# Mutations at the interface of a minibinder with the PSPPH_0210 MPN domain

The binder covered a surface formed by two helices and their neighbouring loops on the MPN domain of UPF0758 protein PSPPH_0210 from Pseudomonas savastanoi pv. phaseolicola. This surface combined a hydrophobic patch with a charged border.

Target sequence: ALENPTQVRNYLKAQLRHEQHEVFACLFLDNKHRVMTFEILFRGTINASYVHPRQVVKRAMAHNAASLILCHNHPSGITTPSRSDIDLTKRLKEALMLVDVHVLDHVIVGDGEPLSMVERGLM

Starting minibinder, 84 residues: SEANMTPEEARADWDKLIPKVALRLARRRIMERKAARRARGEDPDSAEASGEDEKLLERQKKEVFAAARKVFDRLHEEWKRMLQ

The predicted pose of the binder on its target:
């Protein structure tokens, strides 16, 4: 069971740690913050212009999610967020606000501990 | 896939989504208003209350449509710039 932030981050690492390319995914949550599903939305080189907020909104509505956690990996192993990662997070928060879906975090998976953008004050 | 759509197709597909968003948000607000009426000892479904809820739904549809179009147009223009 995914009962706390550490368990969530370990789960996300296990899902993405072996991907050879960048992968963008969402963990969708209900109104009690229980995990509903994990879904990979985009595979390939990720930058702010290629991750399409419309698709994320459509998937959040399809799952009837109340909130979600954004996730992607850096194949380099380095979890430091790029400027593009920060800008993408802001745009996704704006789009998901239209549907009253709260973006709780953006977790970046690399070789060591996954990075939480919320814990680092980057969102 | 977003990469396989023309700008016109992407906008049309997005426009189909907006009424669903508006309905979802309006239903949530109406449920909250009915709960508040119950808490005050009022009939949550009286003719007057139901008329007020219907007006809220129509207003919500218009407001969400306008806001959503601005956000999606901005995101679409950013996507077009990336392709240059």

On the target, Val57, Met61, Leu98 and Val99 made up the patch, with Arg54, Lys58, Arg91, Glu94 and Asp100 around it. The binder's first helix ran from target Arg54 past Met61 to Asp100, while its second ran from target Leu98 past Arg91 to the Ser49 loop.

All structures and binding effects described here are computational estimates that only experiments could confirm. Each variant was made from, and compared with, the best design so far, called the incumbent.

## 1. Arg28Phe

Arg28Phe, in the binder's first helix, gave a poorer predicted binder than the starting design. The arginine had formed a salt bridge with target Asp100, which phenylalanine cannot do. That loss was a plausible cause, but the variant could not be placed reliably on the target, leaving its contacts unknown.

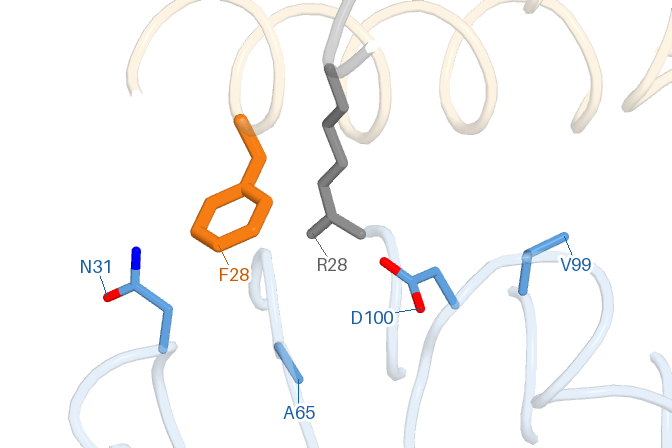
Arg28Phe near target Ala65, Val99 and Asp100, with the old side chain in gray, the new one in orange and target residues in blue. Throughout, dashed lines are the polar contacts of just the one model drawn; the text counts only contacts that most of the models share.

## 2. Arg24Gln and Trp79Thr

The variant combining Arg24Gln and Trp79Thr scored below the starting design. Binder Arg24 had hydrogen-bonded to the backbone of target Ala65, and Trp79, in the binder's second helix, had rested against target His52. The modelled complex was too uncertain to show what the smaller replacements did, and neither could be blamed alone.

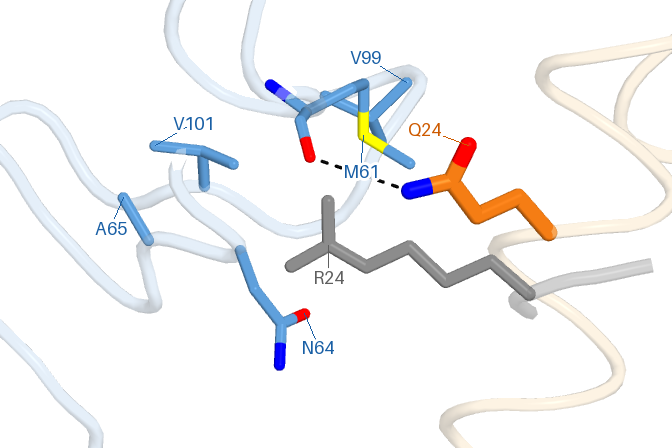
Arg24Gln beside target Met61, Asn64, Ala65 and Val99.

## 3. Arg24Phe

Arg24Phe produced a better predicted binder, which became the incumbent. The hydrogen bond to the target's Ala65 backbone gave way to packing against target Met61 and Val99, while binder Leu17 exchanged its contact with target Met61 for one with Arg54. Covering these hydrophobic side chains with an aromatic ring was probably worth more than a hydrogen bond that competed with water.

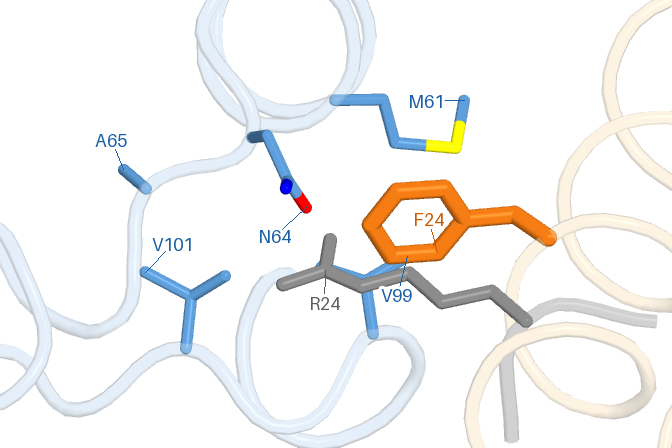
Arg24Phe with target Met61, Ala65, Val99 and Val101.

## 4. Glu2Asp and Phe24Leu

Together, Glu2Asp and Phe24Leu scored far below the incumbent. In the binder's N-terminal loop, the shorter Asp2 kept the salt bridge to target Arg54 but lost its packing there and the hydrogen bond to target His52. Binder Leu24 reached target Met61 but no longer Val99, and binder Ala68 came away from target Leu98. Reduced reach at either mutated position could have been responsible.

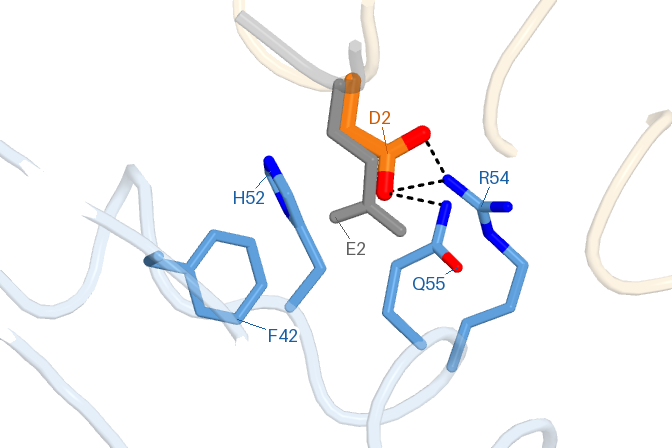
Glu2Asp among target Phe42, His52, Arg54 and Gln55.

## 5. Ala68Leu and Trp79Thr

Introducing Ala68Leu and Trp79Thr into the second helix made a poorer predicted binder. Binder Leu68 touched target Leu98 just as alanine had. Binder Thr79 hydrogen-bonded to target Arg91, whereas the tryptophan had only grazed target Ser49. Although binder Leu17 regained target Met61, binder Val71 and Leu75 lost target Glu94 and Arg91, respectively, suggesting that the second helix sat less snugly.

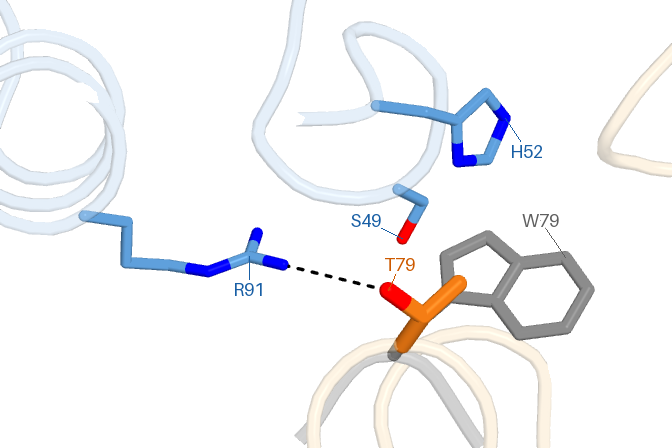
Trp79Thr near target Ser49, His52 and Arg91.

## 6. Leu75Phe

Leu75Phe scored about level with the incumbent and was not retained. In the binder's second helix, leucine had packed against target Arg91, and the larger ring also reached target Pro53, Glu94 and Ala95. The contacts did not explain why this wider coverage brought no benefit.

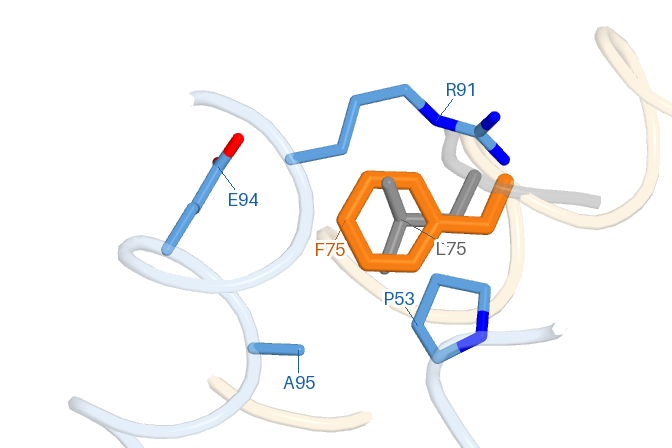
Leu75Phe with target Pro53, Arg91, Glu94 and Ala95.

## 7. Leu75Ile

With Leu75Ile, predicted binding was essentially unchanged, so leucine stayed. Isoleucine leaned on target Pro53 instead of Arg91, while binder Glu78 gained packing and a salt bridge with that arginine. Binder position 75 appeared to accept hydrophobic side chains of several shapes.

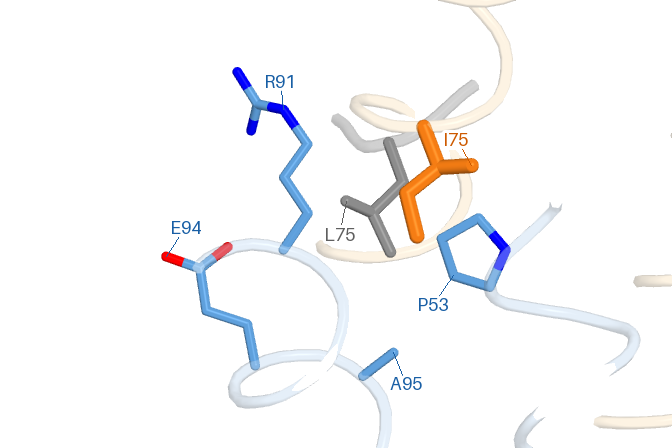
Leu75Ile alongside target Pro53, Arg91, Glu94 and Ala95.

## 8. Trp79Tyr and Met82Arg

Trp79Tyr with Met82Arg scored much like the incumbent, which remained in place. Binder Trp79 had brushed target Ser49, and tyrosine found no lasting partner. Binder Met82 had packed against target Arg91, whereas arginine brought a like charge close to it. Any repulsion may have been eased by water around this end of the second helix.

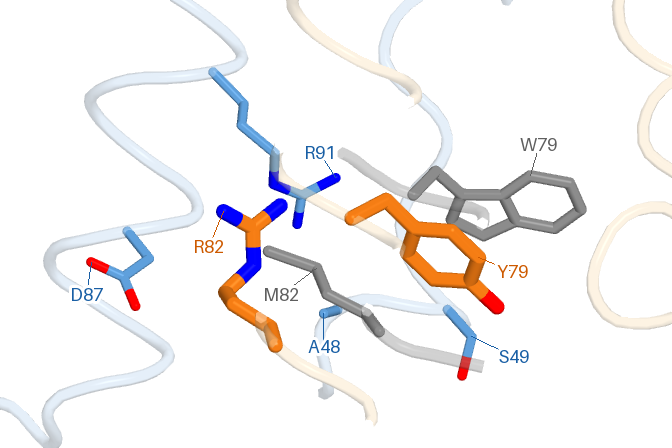
Met82Arg and Trp79Tyr near target Ala48, Ser49, Asp87 and Arg91, with the old binder overlaid on the new pose.

## 9. Trp14Ile and Met31Arg

The first-helix mutations Trp14Ile and Met31Arg yielded a far better predicted binder, and both were carried forward. Binder Trp14 had packed against target Pro53 and Arg54, but isoleucine only skimmed Arg54. Binder Arg31 lightly touched target Asn64, where methionine had made no stable contact.

The new interactions arose elsewhere. Binder Asp13 hydrogen-bonded to target Gln55, binder Arg28 to the target's Asn64 backbone, and binder Arg29 formed a salt bridge with target Asp100. Packing was lost between binder Asp13 and target Arg54, and between binder Leu17 and target Val57. Removing the bulky tryptophan may have let the helix settle differently, although this variant did not separate the two mutations.

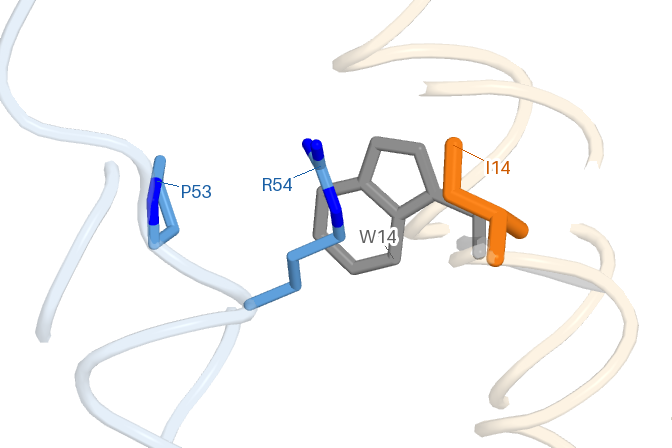
Trp14Ile beside target Pro53 and Arg54.

## 10. Arg28Pro

Arg28Pro scored far below the new incumbent. The arginine had hydrogen-bonded to the target backbone at Asn64, Ala65 and Val99, and to the Asn64 side chain, while proline made no sustained contact. Binder Ala3, Val21 and Arg29 also lost target Tyr50, Leu98 and Asp100, respectively. Proline cannot donate hydrogen bonds and tends to distort helices, which could account for both the local and the distant losses.

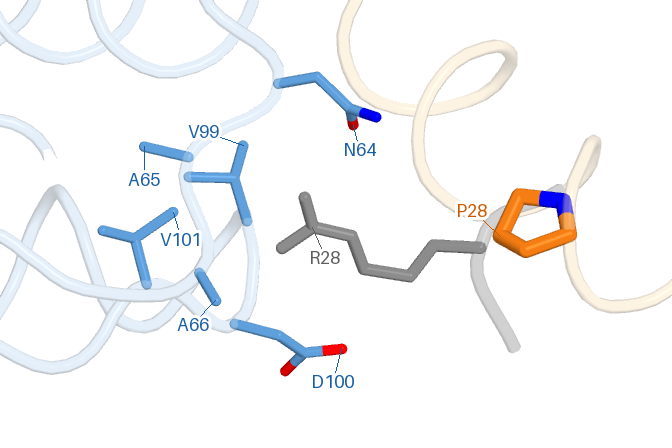
Arg28Pro with target Asn64, Ala65, Val99 and Asp100.

## 11. Val21His

A far poorer predicted binder resulted from Val21His. In the binder's first helix, valine had nestled among target Met61, Leu98 and Val99. Histidine lost Leu98 and added a hydrogen bond to the target's Val99 backbone. The whole binder shifted, gaining contacts such as a salt bridge from its Glu2 to target Lys58, but losing others, including the bond from its Asp13 to target Gln55. The larger, polar ring probably fitted the hydrophobic patch badly.

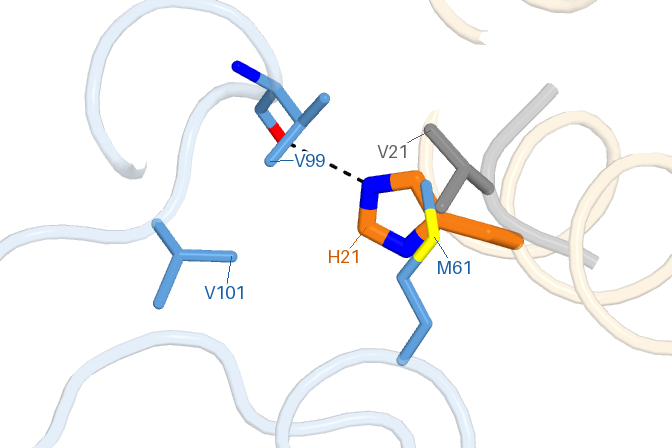
Val21His near target Met61, Val99 and Val101, with the old binder overlaid on the new pose.

## 12. Arg29Val and Val71Met

Pairing Arg29Val with Val71Met gave a variant that scored far below the incumbent. Binder Met71 kept valine's contacts with target Glu94 and Leu98, but binder Val29 could not replace the salt bridge to target Asp100. Binder Leu25 also parted from Asp100, and binder Arg28 from the target's Asn64 backbone. These losses pointed toward Arg29Val, though a cost from methionine could not be excluded.

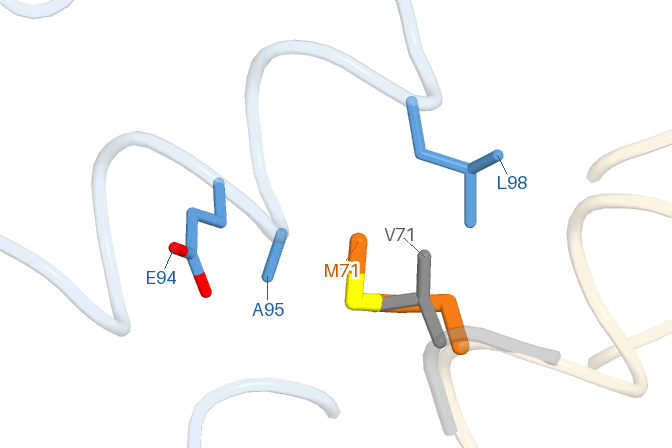
Val71Met beside target Glu94, Ala95 and Leu98.

## 13. Arg31Val

Arg31Val left predicted binding about the same and was not adopted. The arginine's faint contact with target Asn64 disappeared, and binder Glu32 came close to the like-charged target Asp100. Arginine thus seemed dispensable here, suggesting that the gain in variant 9 owed more to Trp14Ile, unless removing the binder's Met31 had itself helped.

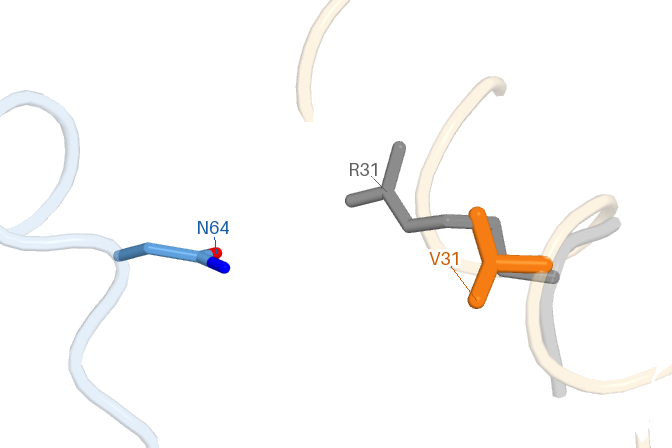
Arg31Val with target Asn64.

## 14. Glu2Tyr and Glu54Gln

The variant carrying Glu2Tyr and Glu54Gln scored on a par with the incumbent, and neither mutation was kept. Binder Glu2 had hydrogen-bonded to target Gln55 and, through its backbone, to target His52. Tyrosine packed against target Phe42 and Gln55, perhaps an even trade of polar bonds for aromatic contact. Binder position 54, in the second helix, had no persistent target contact in either form.

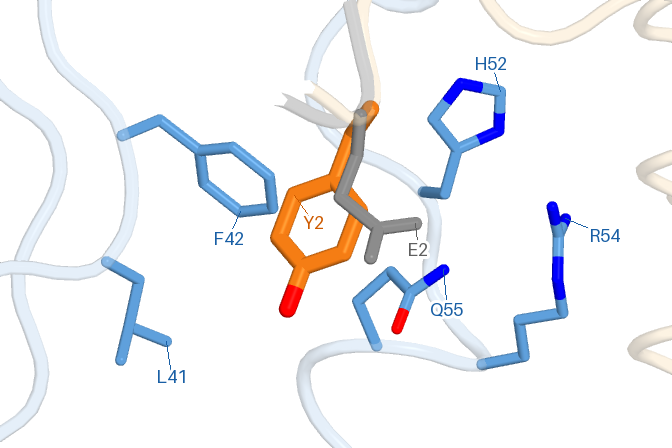
Glu2Tyr among target Phe42, His52, Arg54 and Gln55.

## 15. Leu17Ile

Leu17Ile made neither a better nor a poorer predicted binder, and the incumbent stood. This first-helix position kept its packing against target Arg54 and Lys58 and added target Met61, while binder Asp13 and Ile14 gained packing against target Arg54. The two similarly sized hydrophobic side chains apparently served equally well.

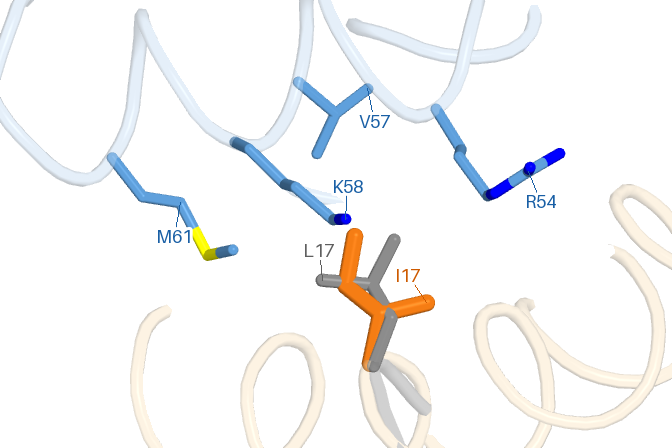
Leu17Ile with target Arg54, Val57, Lys58 and Met61.

## 16. Glu78Asp

Glu78Asp, in the second helix, scored roughly even with the incumbent and was set aside. Glutamate had formed a salt bridge with target Arg91 that the shorter aspartate did not maintain. That bridge probably contributed little, as is common for ion pairs exposed to water.

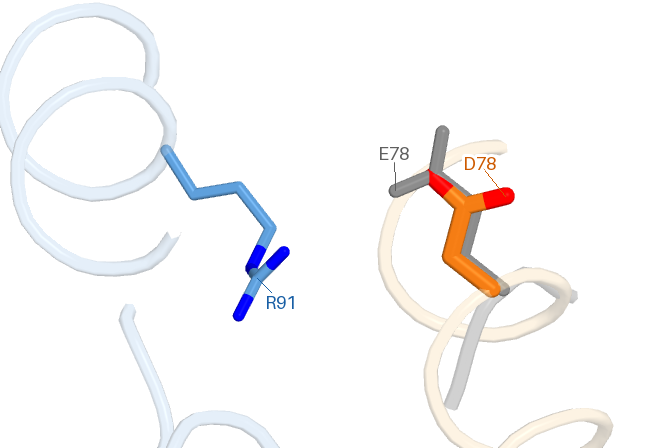
Glu78Asp near target Arg91.

## 17. Asp13Glu and Trp79Tyr

Combining Asp13Glu and Trp79Tyr gave a comparable predicted binder that did not replace the incumbent. Binder Glu13 merely packed against target Arg54, giving up aspartate's salt bridges to target Arg54 and Lys58 and its hydrogen bond to Gln55. Binder Tyr79 retained target His52 but lost tryptophan's packing and backbone hydrogen bond at target Ser49, and binder Ala3 left target Tyr50. The contacts offered no explanation for why these losses were tolerated.

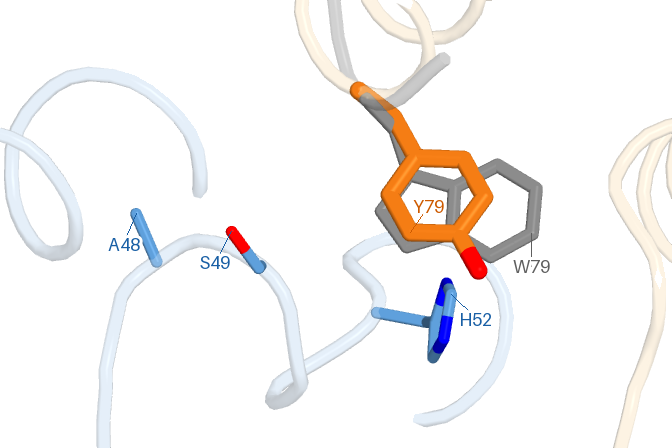
Trp79Tyr beside target Ala48, Ser49 and His52.

## 18. Glu2Tyr and Leu25Thr

Glu2Tyr together with Leu25Thr scored above the incumbent, and both were carried forward. Binder Tyr2 again traded hydrogen bonds for packing against target Phe42 and Gln55. Binder Leu25 had rested on target Val99 and Asp100, whereas threonine kept Val99 and hydrogen-bonded to the target's Leu98 backbone. Binder Glu32 also approached the like charge of target Asp100.

Because Glu2Tyr had brought no gain in variant 14, threonine was the likelier contributor, perhaps by satisfying a backbone group at the edge of the patch. It was not tested alone, however.

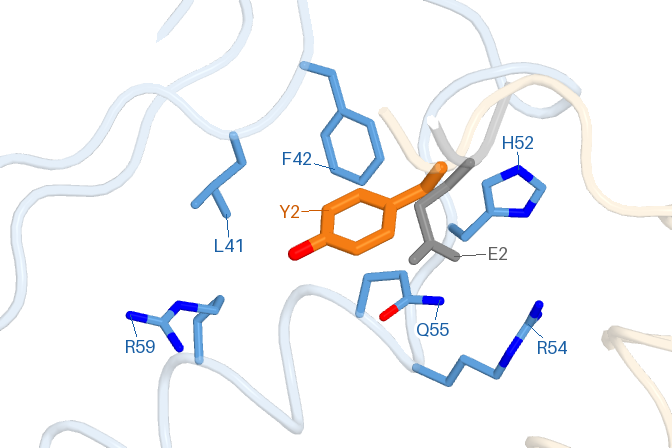
Glu2Tyr with target Phe42, His52, Gln55 and Arg59.

## 19. Ala3Ile and Trp79Leu

Ala3Ile and Trp79Leu together scored about the same as the incumbent and were not retained. In the binder's N-terminal loop, isoleucine touched target Tyr50 as alanine had. Binder Leu79 still packed against target Ser49 but lost the hydrogen bond to its backbone and the contact with target His52, suggesting that these interactions were not essential.

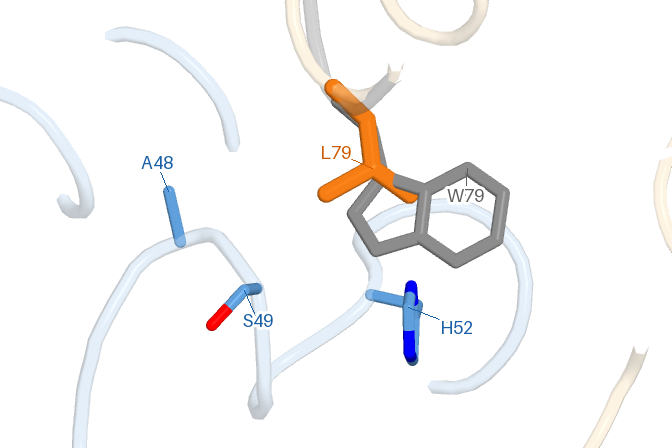
Trp79Leu near target Ala48, Ser49 and His52.

## The best design and what the target favored

Variant 18 ranked highest and was a far better predicted binder than the starting design, with a confidently modelled interface. It carried Glu2Tyr, Trp14Ile, Arg24Phe, Leu25Thr and Met31Arg.

Final sequence: SYANMTPEEARADIDKLIPKVALFTARRRIRERKAARRARGEDPDSAEASGEDEKLLERQKKEVFAAARKVFDRLHEEWKRMLQ

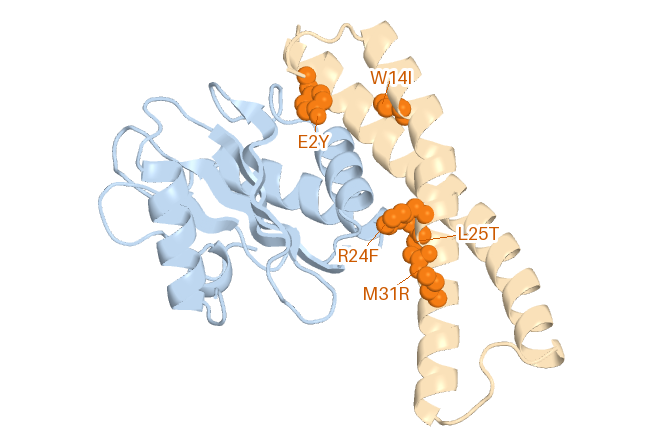
The final complex, with the target in pale blue, the binder in pale orange and side chains that differ from the start as orange spheres.

The predictions favored a first helix that covered target Met61, Leu98 and Val99 and formed polar bonds around them. On the binder, this meant a compact hydrophobic residue at 21, an aromatic ring at 24, arginine at 28 to bond with the target backbone, and probably arginine at 29 to pair with target Asp100. Isoleucine in place of tryptophan at binder position 14 and threonine at 25 also appeared favorable, although each arrived with another mutation.

The predictions were more permissive elsewhere. Binder positions 17 and 75 accepted other hydrophobic side chains, and positions 2, 3, 13, 31, 78, 79 and 82 tolerated at least some substitutions, with added contacts alone not ensuring better predicted binding. The mutations they most clearly disfavored were histidine at binder position 21 and phenylalanine or proline at 28. On less direct evidence from paired mutations, they also argued against a smaller side chain at 24, loss of the positive charge at 29 and threonine at 79.